Biochemist: The target is a YjbQ family protein: MLRSIKVRTSKEFEIVDITDEVEKIVRESNVKSGLVVVFTRHTTTALTINENESGLKRDLEELLGKLVPKGMGYMHDRIDNNAHSHLRGILIGPSLTIPVEDGRLLLGTWQSILFIELDGPRTREVYVKVCEC

The starting nanobody, numbered sequentially rather than by an antibody scheme, is: QVQLVESGGGLVQAGGSLRLSCAASGFTSSIRIMAWFRRAPGKEREFVAAIRVRSGLTFYTDSVKGRFTISRDHAKNTVSLQMNSLRPEDTAVYYCAAYVLNPVTNSTTDYWGQGTRVTVSA

Folding the sequences together gives this model.
């Protein structure tokens, strides 16, 4: 089963918790045992799983700014002025794979599914594929 | 705002049972996780058990596995902790916590109850 989630972002950098939307799609799939793939096709976005805690999210933004600063003479900036956004997305990754057991998304106590906007504001689309296995 | 009120604490002999309840009120529809923590005298607050509200998945610290059961009633406003085979080391003030997604800030905020005392005598 393939569905999508529309995410409207309001800032250049923004972390959006999409956990509830993914859990709803898993329930609607009626898959009891299998896998969920969460995937972004936008090259200036990323996906991760961690705690949705404001301090941690601030620390992530700061870390990315230190590791991949804007305007460091990147070759991709000859095409667009956003090489840092693409590189940050490459470091984090575009997909998540999460087990489904007993019809439930197998997240730990403090885990949230986090969609990361790296070059907003924009309207983004995140795919969710649920497979029985 | 979410308000949490614990109940069900008391004095019990080792091997006995107690059932704690936590009633949530206010803006409860955005609660994602309900949890129990405890603080023994002279110690830091420690995690005991949690339930993810939408999935129903439950989690326990190792020392309580098989003895404690967290559950949420059908009304979605109450979480309970059934404590069986109690030991003197379970003596603590037990706190209910709710982890709520704030849609304006897109961040999780935690709310805490005042606690209920559990004393387990040898």
């Amino acid at each position: 089963m393939l569905r999508s989630i529309k995410v409207r972002t309001s800032k250049e950098f923004e972390i959006v918790d999409i956990t509830d939307e993914v859990e709803k799609i898993v329930r609607e799939s009626n898959v009891k045992s299998g896998l969920v793939v969460v995937f972004t096709r936008h090259t200036t976005t990323a996906l991760t799983i961690n705690e949705n805690e404001s301090g941690l999210k601030r620390d992530l933004e700061e870390l990315l700014g230190k590791l991949v600063p804007k305007g460091m003479g990147y070759m991709h900036d000859r095409i667009d002025n956003n090489a840092h956004s693409h590189l940050r997305g490459i470091l984090i990754g575009p997909s998540l794979t999460i087990p489904v057991e007993d019809g439930r998304l197998l997240l730990g106590t403090w885990q949230s599914i986090l969609f990361i906007e790296l070059d907003g504001p924009r309207t983004r689309e995140v795919y969710v594929k649920v497979c029985e296995c | 705002q979410v308000q949490l009120v614990e109940s069900g604490g008391g004095l019990v002999q080792a091997g006995g049972s107690l059932r704690l309840s936590c009633a949530a009120s206010g803006f409860t529809s955005s609660i994602r996780i309900m949890a129990w923590f405890r603080r023994a005298p002279g110690k830091e607050r420690e995690f005991v058990a949690a339930i993810r509200v939408r999935s129903g998945l439950t989690f326990y610290t190792d020392s309580v596995k098989g003895r404690f059961t967290i559950s949420r009633d059908h009304a979605k406003n109450t979480v309970s902790l059934q404590m069986n085979s109690l030991r003197p080391e379970d003596t603590a003030v037990y706190y209910c916590a709710a982890y709520v997604l704030n849609p304006v800030t897109n961040s999780t905020t935690d709310y805490w109850g005042q606690g209920t005392r559990v004393t387990v005598s040898a």

Where do they meet?

Structural biologist: The site spans the target's strand at Ile15 to Asp17, a helical face from Thr19 to Arg27, the stretch from Asn52 to Lys57, and a loop from Arg104 to Gln111 leading into Ser112. All structures and effects of edits are computed predictions, not measurements. Each design is made from, and compared with, the best so far, called the reference.

Biochemist: What do Tyr99→Phe, Leu101→Asp and Ser107→Lys do in CDR3?

Structural biologist: This design is predicted to bind far more weakly. Originally, Tyr99 rests against target Trp110, Leu101 grazes target Asp17 and Asn52, and Ser107 hydrogen-bonds to target Lys57. The variant cannot be placed reliably. Like charges beside Asp17 and Lys57 may repel, but no edit is isolated.

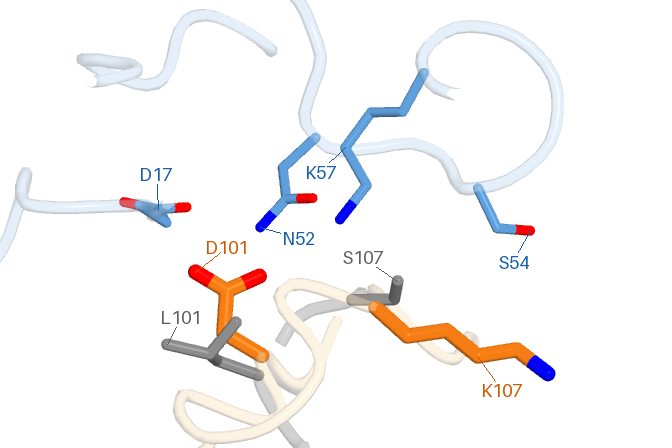
Ser107→Lys and Leu101→Asp laid onto the reference pose, with old side chains gray, new ones orange, and target Asp17, Asn52, Ser54 and Lys57 blue. These views use one predicted model apiece and draw its polar contacts as dashes; the discussion ignores those that don't recur across predictions.

Biochemist: And Arg54→Leu, Gly56→Gln and Phe59→Gln in CDR2?

Structural biologist: The predicted effect is strongly negative. In the reference, Arg54 lies against target Arg27, Gly56's backbone bonds to target Arg104, and Phe59 covers target Gly108 and Thr109. With no dependable model of the new complex, the cause stays open.

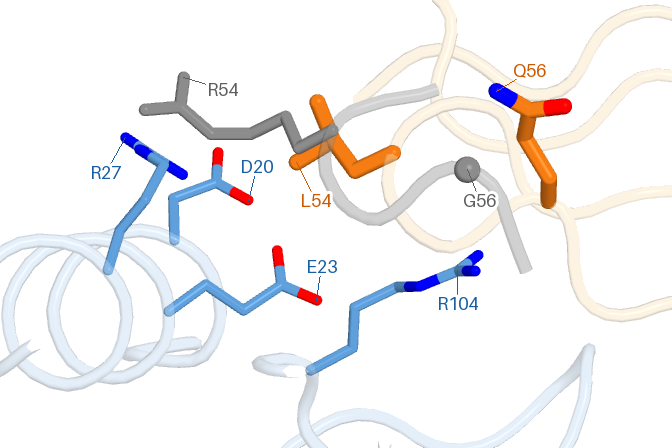
Arg54→Leu and Gly56→Gln with target Glu23, Arg27 and Arg104.

Biochemist: What about Arg54→Phe?

Structural biologist: It is predicted to bind more tightly, and becomes the reference. Arginine puts a positive charge beside target Arg27, whereas phenylalanine lies against Glu23 and Arg27, its backbone hydrogen-bonding to the latter. Binder Leu57 also gains contact with target Leu106. Less repulsion and added packing probably outweigh the loss of binder Arg52's salt bridge to Glu23.

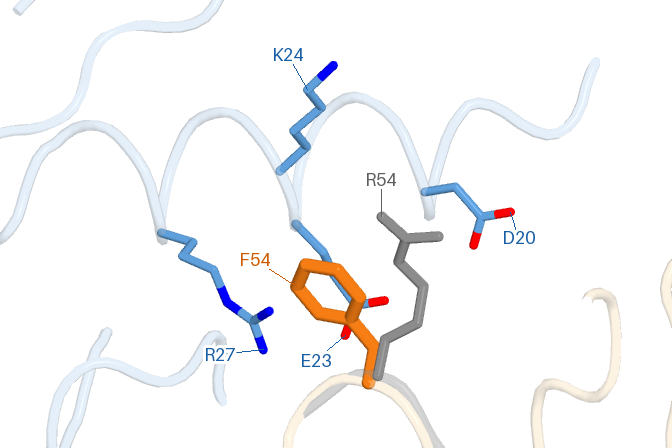
Arg54→Phe with target Asp20, Glu23, Lys24 and Arg27.

Biochemist: How do Thr108→Ile and Thr109→Val fare in CDR3?

Structural biologist: The predicted effect is positive, so both carry forward. Ile108 keeps the backbone pairing with target Asn52 and trades threonine's side-chain hydrogen bond for packing. Binder position 109 has no lasting contact either way. Elsewhere, binder Arg32 picks up target Thr19 and Ser112, and Leu101 meets target Asp17, though Ser107 leaves target Ser54. The overall fit may be closer.

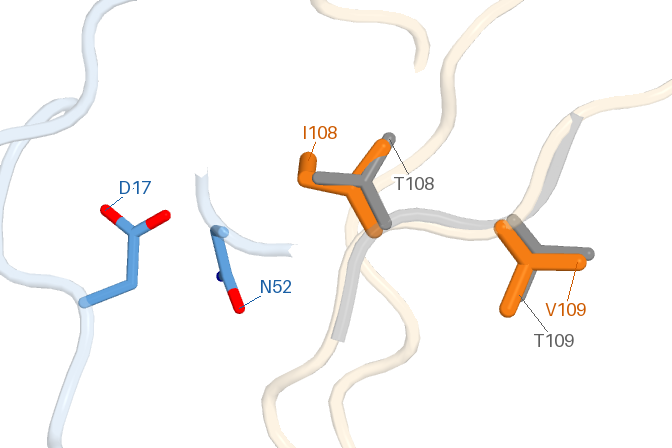
Thr108→Ile and Thr109→Val with target Asp17 and Asn52.

Biochemist: Take Ser30→Gly and Ile33→Val in CDR1, with Asn102→Asp in CDR3.

Structural biologist: This design is predicted to bind better and is the new reference. Positions 30 and 102 make no persistent contact before or after. Ile33 sits against target Trp110, while the shorter valine only brushes it and Thr109. These contacts don't explain the gain.

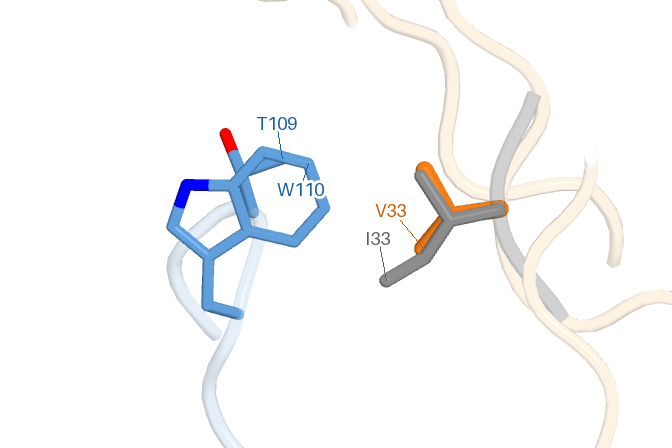
Ile33→Val with target Thr109 and Trp110.

Biochemist: What happens with Asn106→Val and Ser107→Asp?

Structural biologist: They are predicted to make binding much weaker. Asn106 bonds to the backbone of target Ile15 and, through its own backbone, to target Asn52 and Lys57; Ser107 also bonds to Lys57. No trustworthy pose emerges. Valine's side chain cannot hydrogen-bond, which may contribute, and any attraction between aspartate and Lys57 seems insufficient.

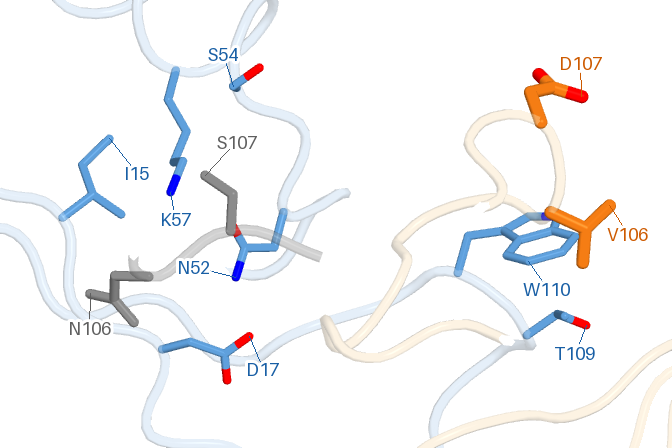
Asn106→Val and Ser107→Asp laid onto the reference pose, with target Ile15, Asn52 and Lys57.

Biochemist: And Arg52→Asn in CDR2 with Tyr99→Trp?

Structural biologist: That pair is predicted to bind far worse. Arg52 lies along target Leu107 and bonds to the target backbone at Gly108, Thr109 and Gln111. Asparagine reaches only Gly108 and Thr109. Trp99 still meets target Trp110, but the binder's framework residues Phe37 and Phe47 lose it, suggesting a disturbed grip on this loop.

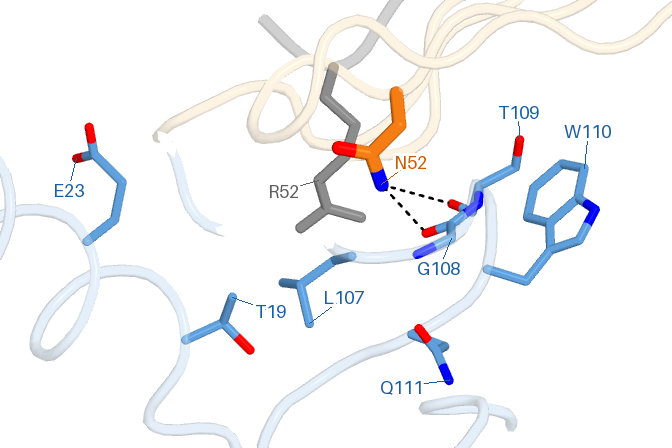
Arg52→Asn with target Leu107 through Gln111.

Biochemist: What does Arg32→Thr do in CDR1?

Structural biologist: Its predicted effect is large and negative. Arg32 forms salt bridges with target Asp17 and Asp20, leans on Thr19 and hydrogen-bonds to Ser112. Threonine holds none of these, presumably lacking both the reach and the charge for this acidic patch.

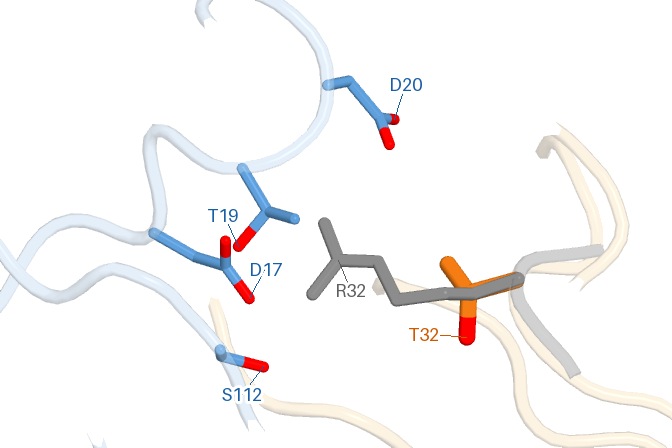
Arg32→Thr with target Asp17, Thr19, Asp20 and Ser112.

Biochemist: How about Arg52→Met?

Structural biologist: It is predicted to bind much more weakly, and its placement is uncertain. Methionine is long enough that it might lie along target Leu107, but it cannot donate arginine's hydrogen bonds to the loop backbone. Length alone appears inadequate.

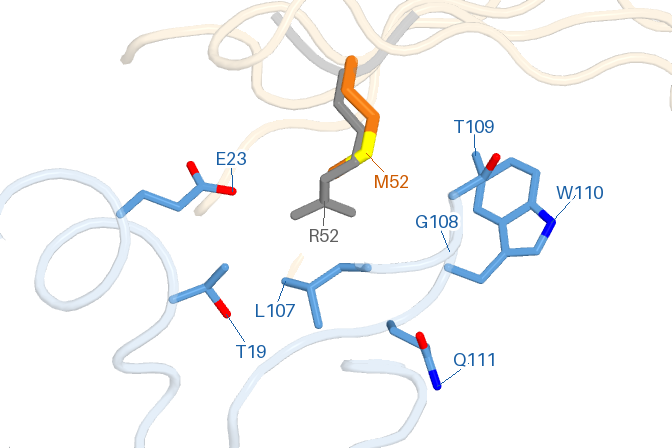
Arg52→Met with target Leu107 through Gln111.

Biochemist: And Gly30→Asn?

Structural biologist: Predicted binding is about the same, so Gly30 stays. Neither residue engages the target consistently, which probably explains the tolerance.

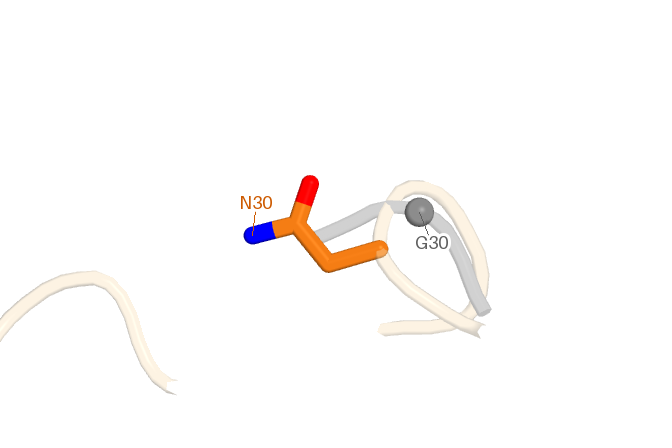
Gly30→Asn, with no target residue near enough to draw.

Biochemist: What of Arg52→Ser?

Structural biologist: This design is predicted to bind far worse. Serine merely skims target Leu107, Gly108 and Thr109, without arginine's hydrogen bonds. Binder Phe37 and Phe47 lose target Trp110 as Val33 moves against it, and Phe54 swaps target Lys24 for Thr19. The Arg52→Asn design shares these shifts, so shortening this side chain seems enough to cause them.

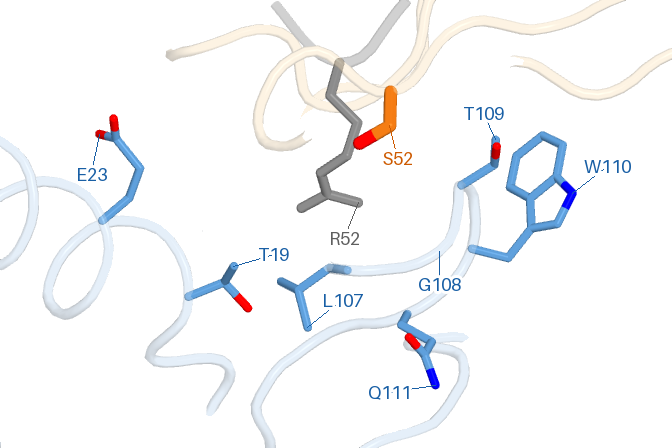
Arg52→Ser with target Thr19, Glu23 and Leu107 through Gln111.

Biochemist: Consider Phe54→His with Asn106→Ala.

Structural biologist: The predicted effect is negative. Phenylalanine packs along target Glu23, Lys24 and Arg27, whereas histidine hardly meets that helix. Ala106 keeps its own backbone bonds but loses the bond to target Ile15. Either loss could matter, even though binder Arg52 regains its salt bridge to Glu23 and Ser107 its contact with target Ser54.

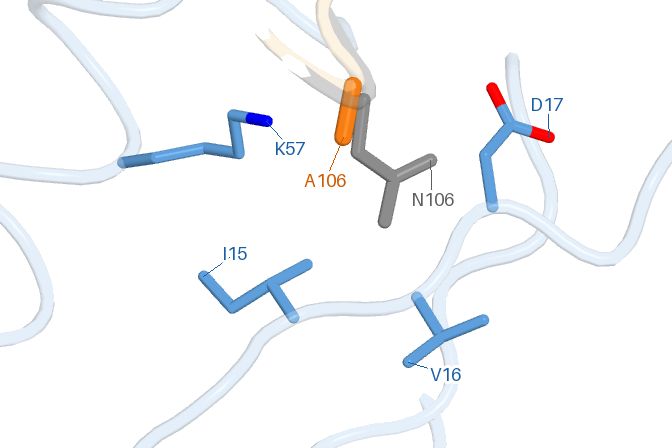
Asn106→Ala with target Ile15, Val16, Asp17 and Lys57.

Biochemist: What about Ser107→Thr?

Structural biologist: The predicted effect is roughly neutral, and the reference keeps serine. Threonine preserves the hydrogen bond to target Lys57 and adds packing there and on Ser54, while binder Asn106 switches from the backbone of target Ile15 to that of Asp17. The shared hydroxyl may be what counts.

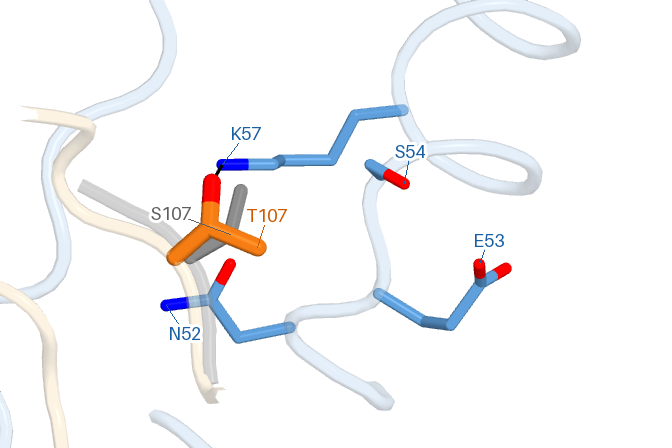
Ser107→Thr with target Asn52, Glu53, Ser54 and Lys57.

Biochemist: And Arg32→Asn with Ile108→Asn?

Structural biologist: That design is predicted to bind far more weakly, with no reliable arrangement on the target. It removes the charge facing target Asp17 and Asp20 and the nonpolar side chain against target Asn52. Given Arg32→Thr, losing arginine could suffice; position 108's share is unknown.

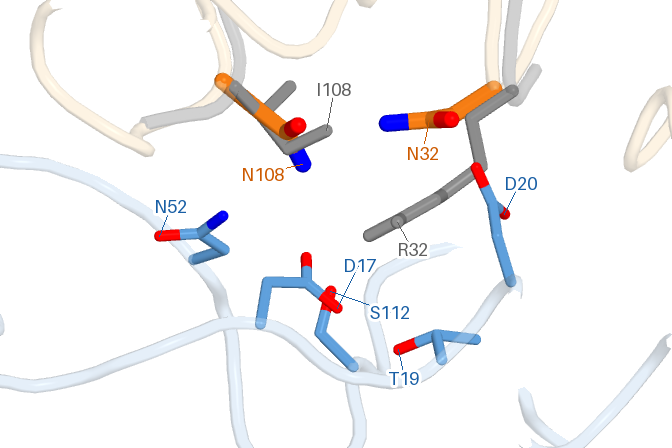
Arg32→Asn and Ile108→Asn with target Asp17, Asp20 and Asn52.

Biochemist: How do Ser55→Asn, Asn106→Phe and Ile108→Tyr fare?

Structural biologist: Much worse binding is predicted. The original residues meet target Arg104, Ile15 and Asn52, respectively, and the replacements' contacts cannot be assigned. Aromatic rings might crowd CDR3 where its backbone approaches the target, but the edits aren't separable.

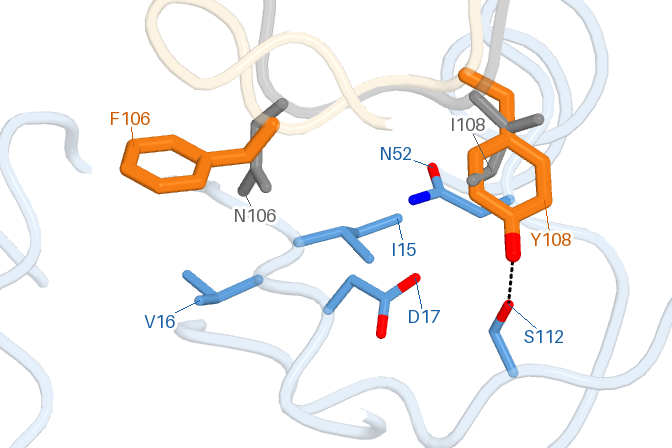
Asn106→Phe and Ile108→Tyr with target Ile15, Asp17 and Asn52.

Biochemist: What does Phe59→Asp do?

Structural biologist: It is predicted to bind about equally well, so Phe59 remains. The ring's packing over target Gly108 and Thr109 gives way to a hydrogen bond with Thr109. Binder Arg52 also gains packing there and a salt bridge to target Glu23. These plausibly compensate.

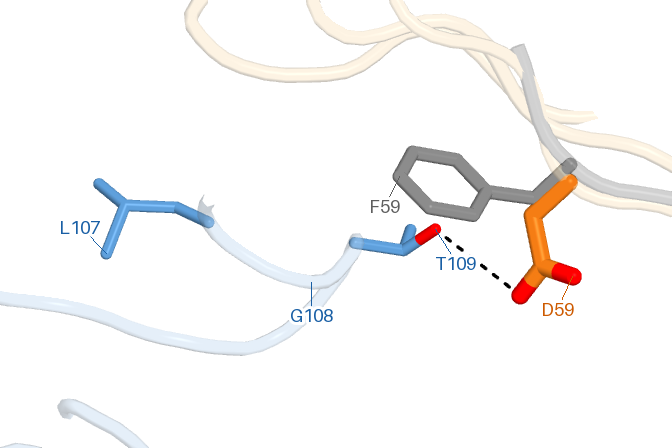
Phe59→Asp with target Leu107, Gly108 and Thr109.

Biochemist: And Arg52→Tyr, Phe54→Lys and Ser55→Lys?

Structural biologist: The predicted effect is strongly negative, and the pose is unresolved. Tyrosine is unlikely to reproduce arginine's bonds to the loop backbone, while the lysines would bring positive charges to positions touching target Arg27 and Arg104. Any of these could contribute.

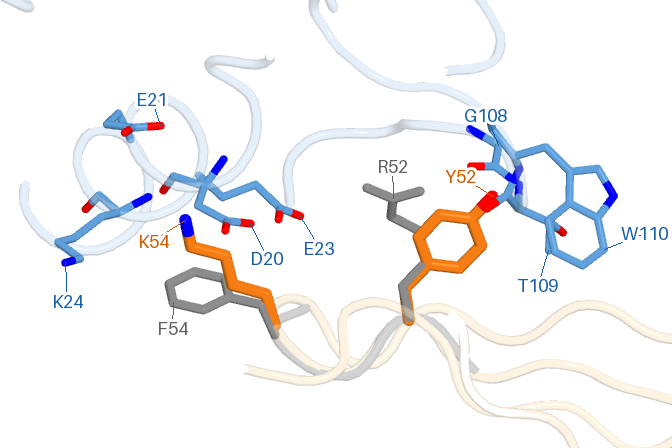
Arg52→Tyr and Phe54→Lys laid onto the reference pose, with target Glu23, Lys24, Gly108 and Thr109.

Biochemist: Which design ranks best overall?

Structural biologist: The one carrying Ser30→Gly, Ile33→Val, Arg54→Phe, Asn102→Asp, Thr108→Ile and Thr109→Val. It is predicted to bind far more tightly than the start, with a confidently modelled interface. Its sequence is: QVQLVESGGGLVQAGGSLRLSCAASGFTSGIRVMAWFRRAPGKEREFVAAIRVFSGLTFYTDSVKGRFTISRDHAKNTVSLQMNSLRPEDTAVYYCAAYVLDPVTNSIVDYWGQGTRVTVSA

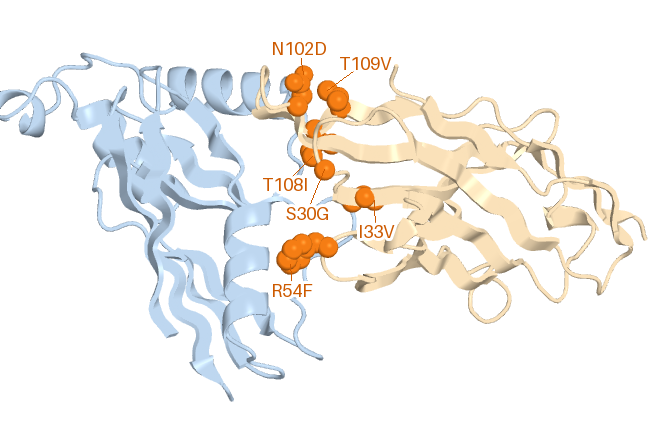
The whole final complex, target pale blue and binder pale orange, with side chains differing from the start as orange spheres.

Biochemist: So what does this target want from a binder?

Structural biologist: The predictions most clearly favor arginine at binder position 32, for the target's acidic patch, and at 52, for its loop backbone. At 54, they favor phenylalanine against the helix. Binder Phe37, Phe47 and Tyr99 give target Trp110 aromatic surroundings, though none is edited alone. In CDR3, they support asparagine at 106, a small hydroxyl side chain at 107 and isoleucine at 108, mostly on evidence from combined edits. Position 30 tolerates asparagine, and 59 aspartate. They argue against replacing either arginine and, more tentatively, against like charges beside target Asp17, Arg27 or Lys57 and bulky rings at binder positions 106 and 108.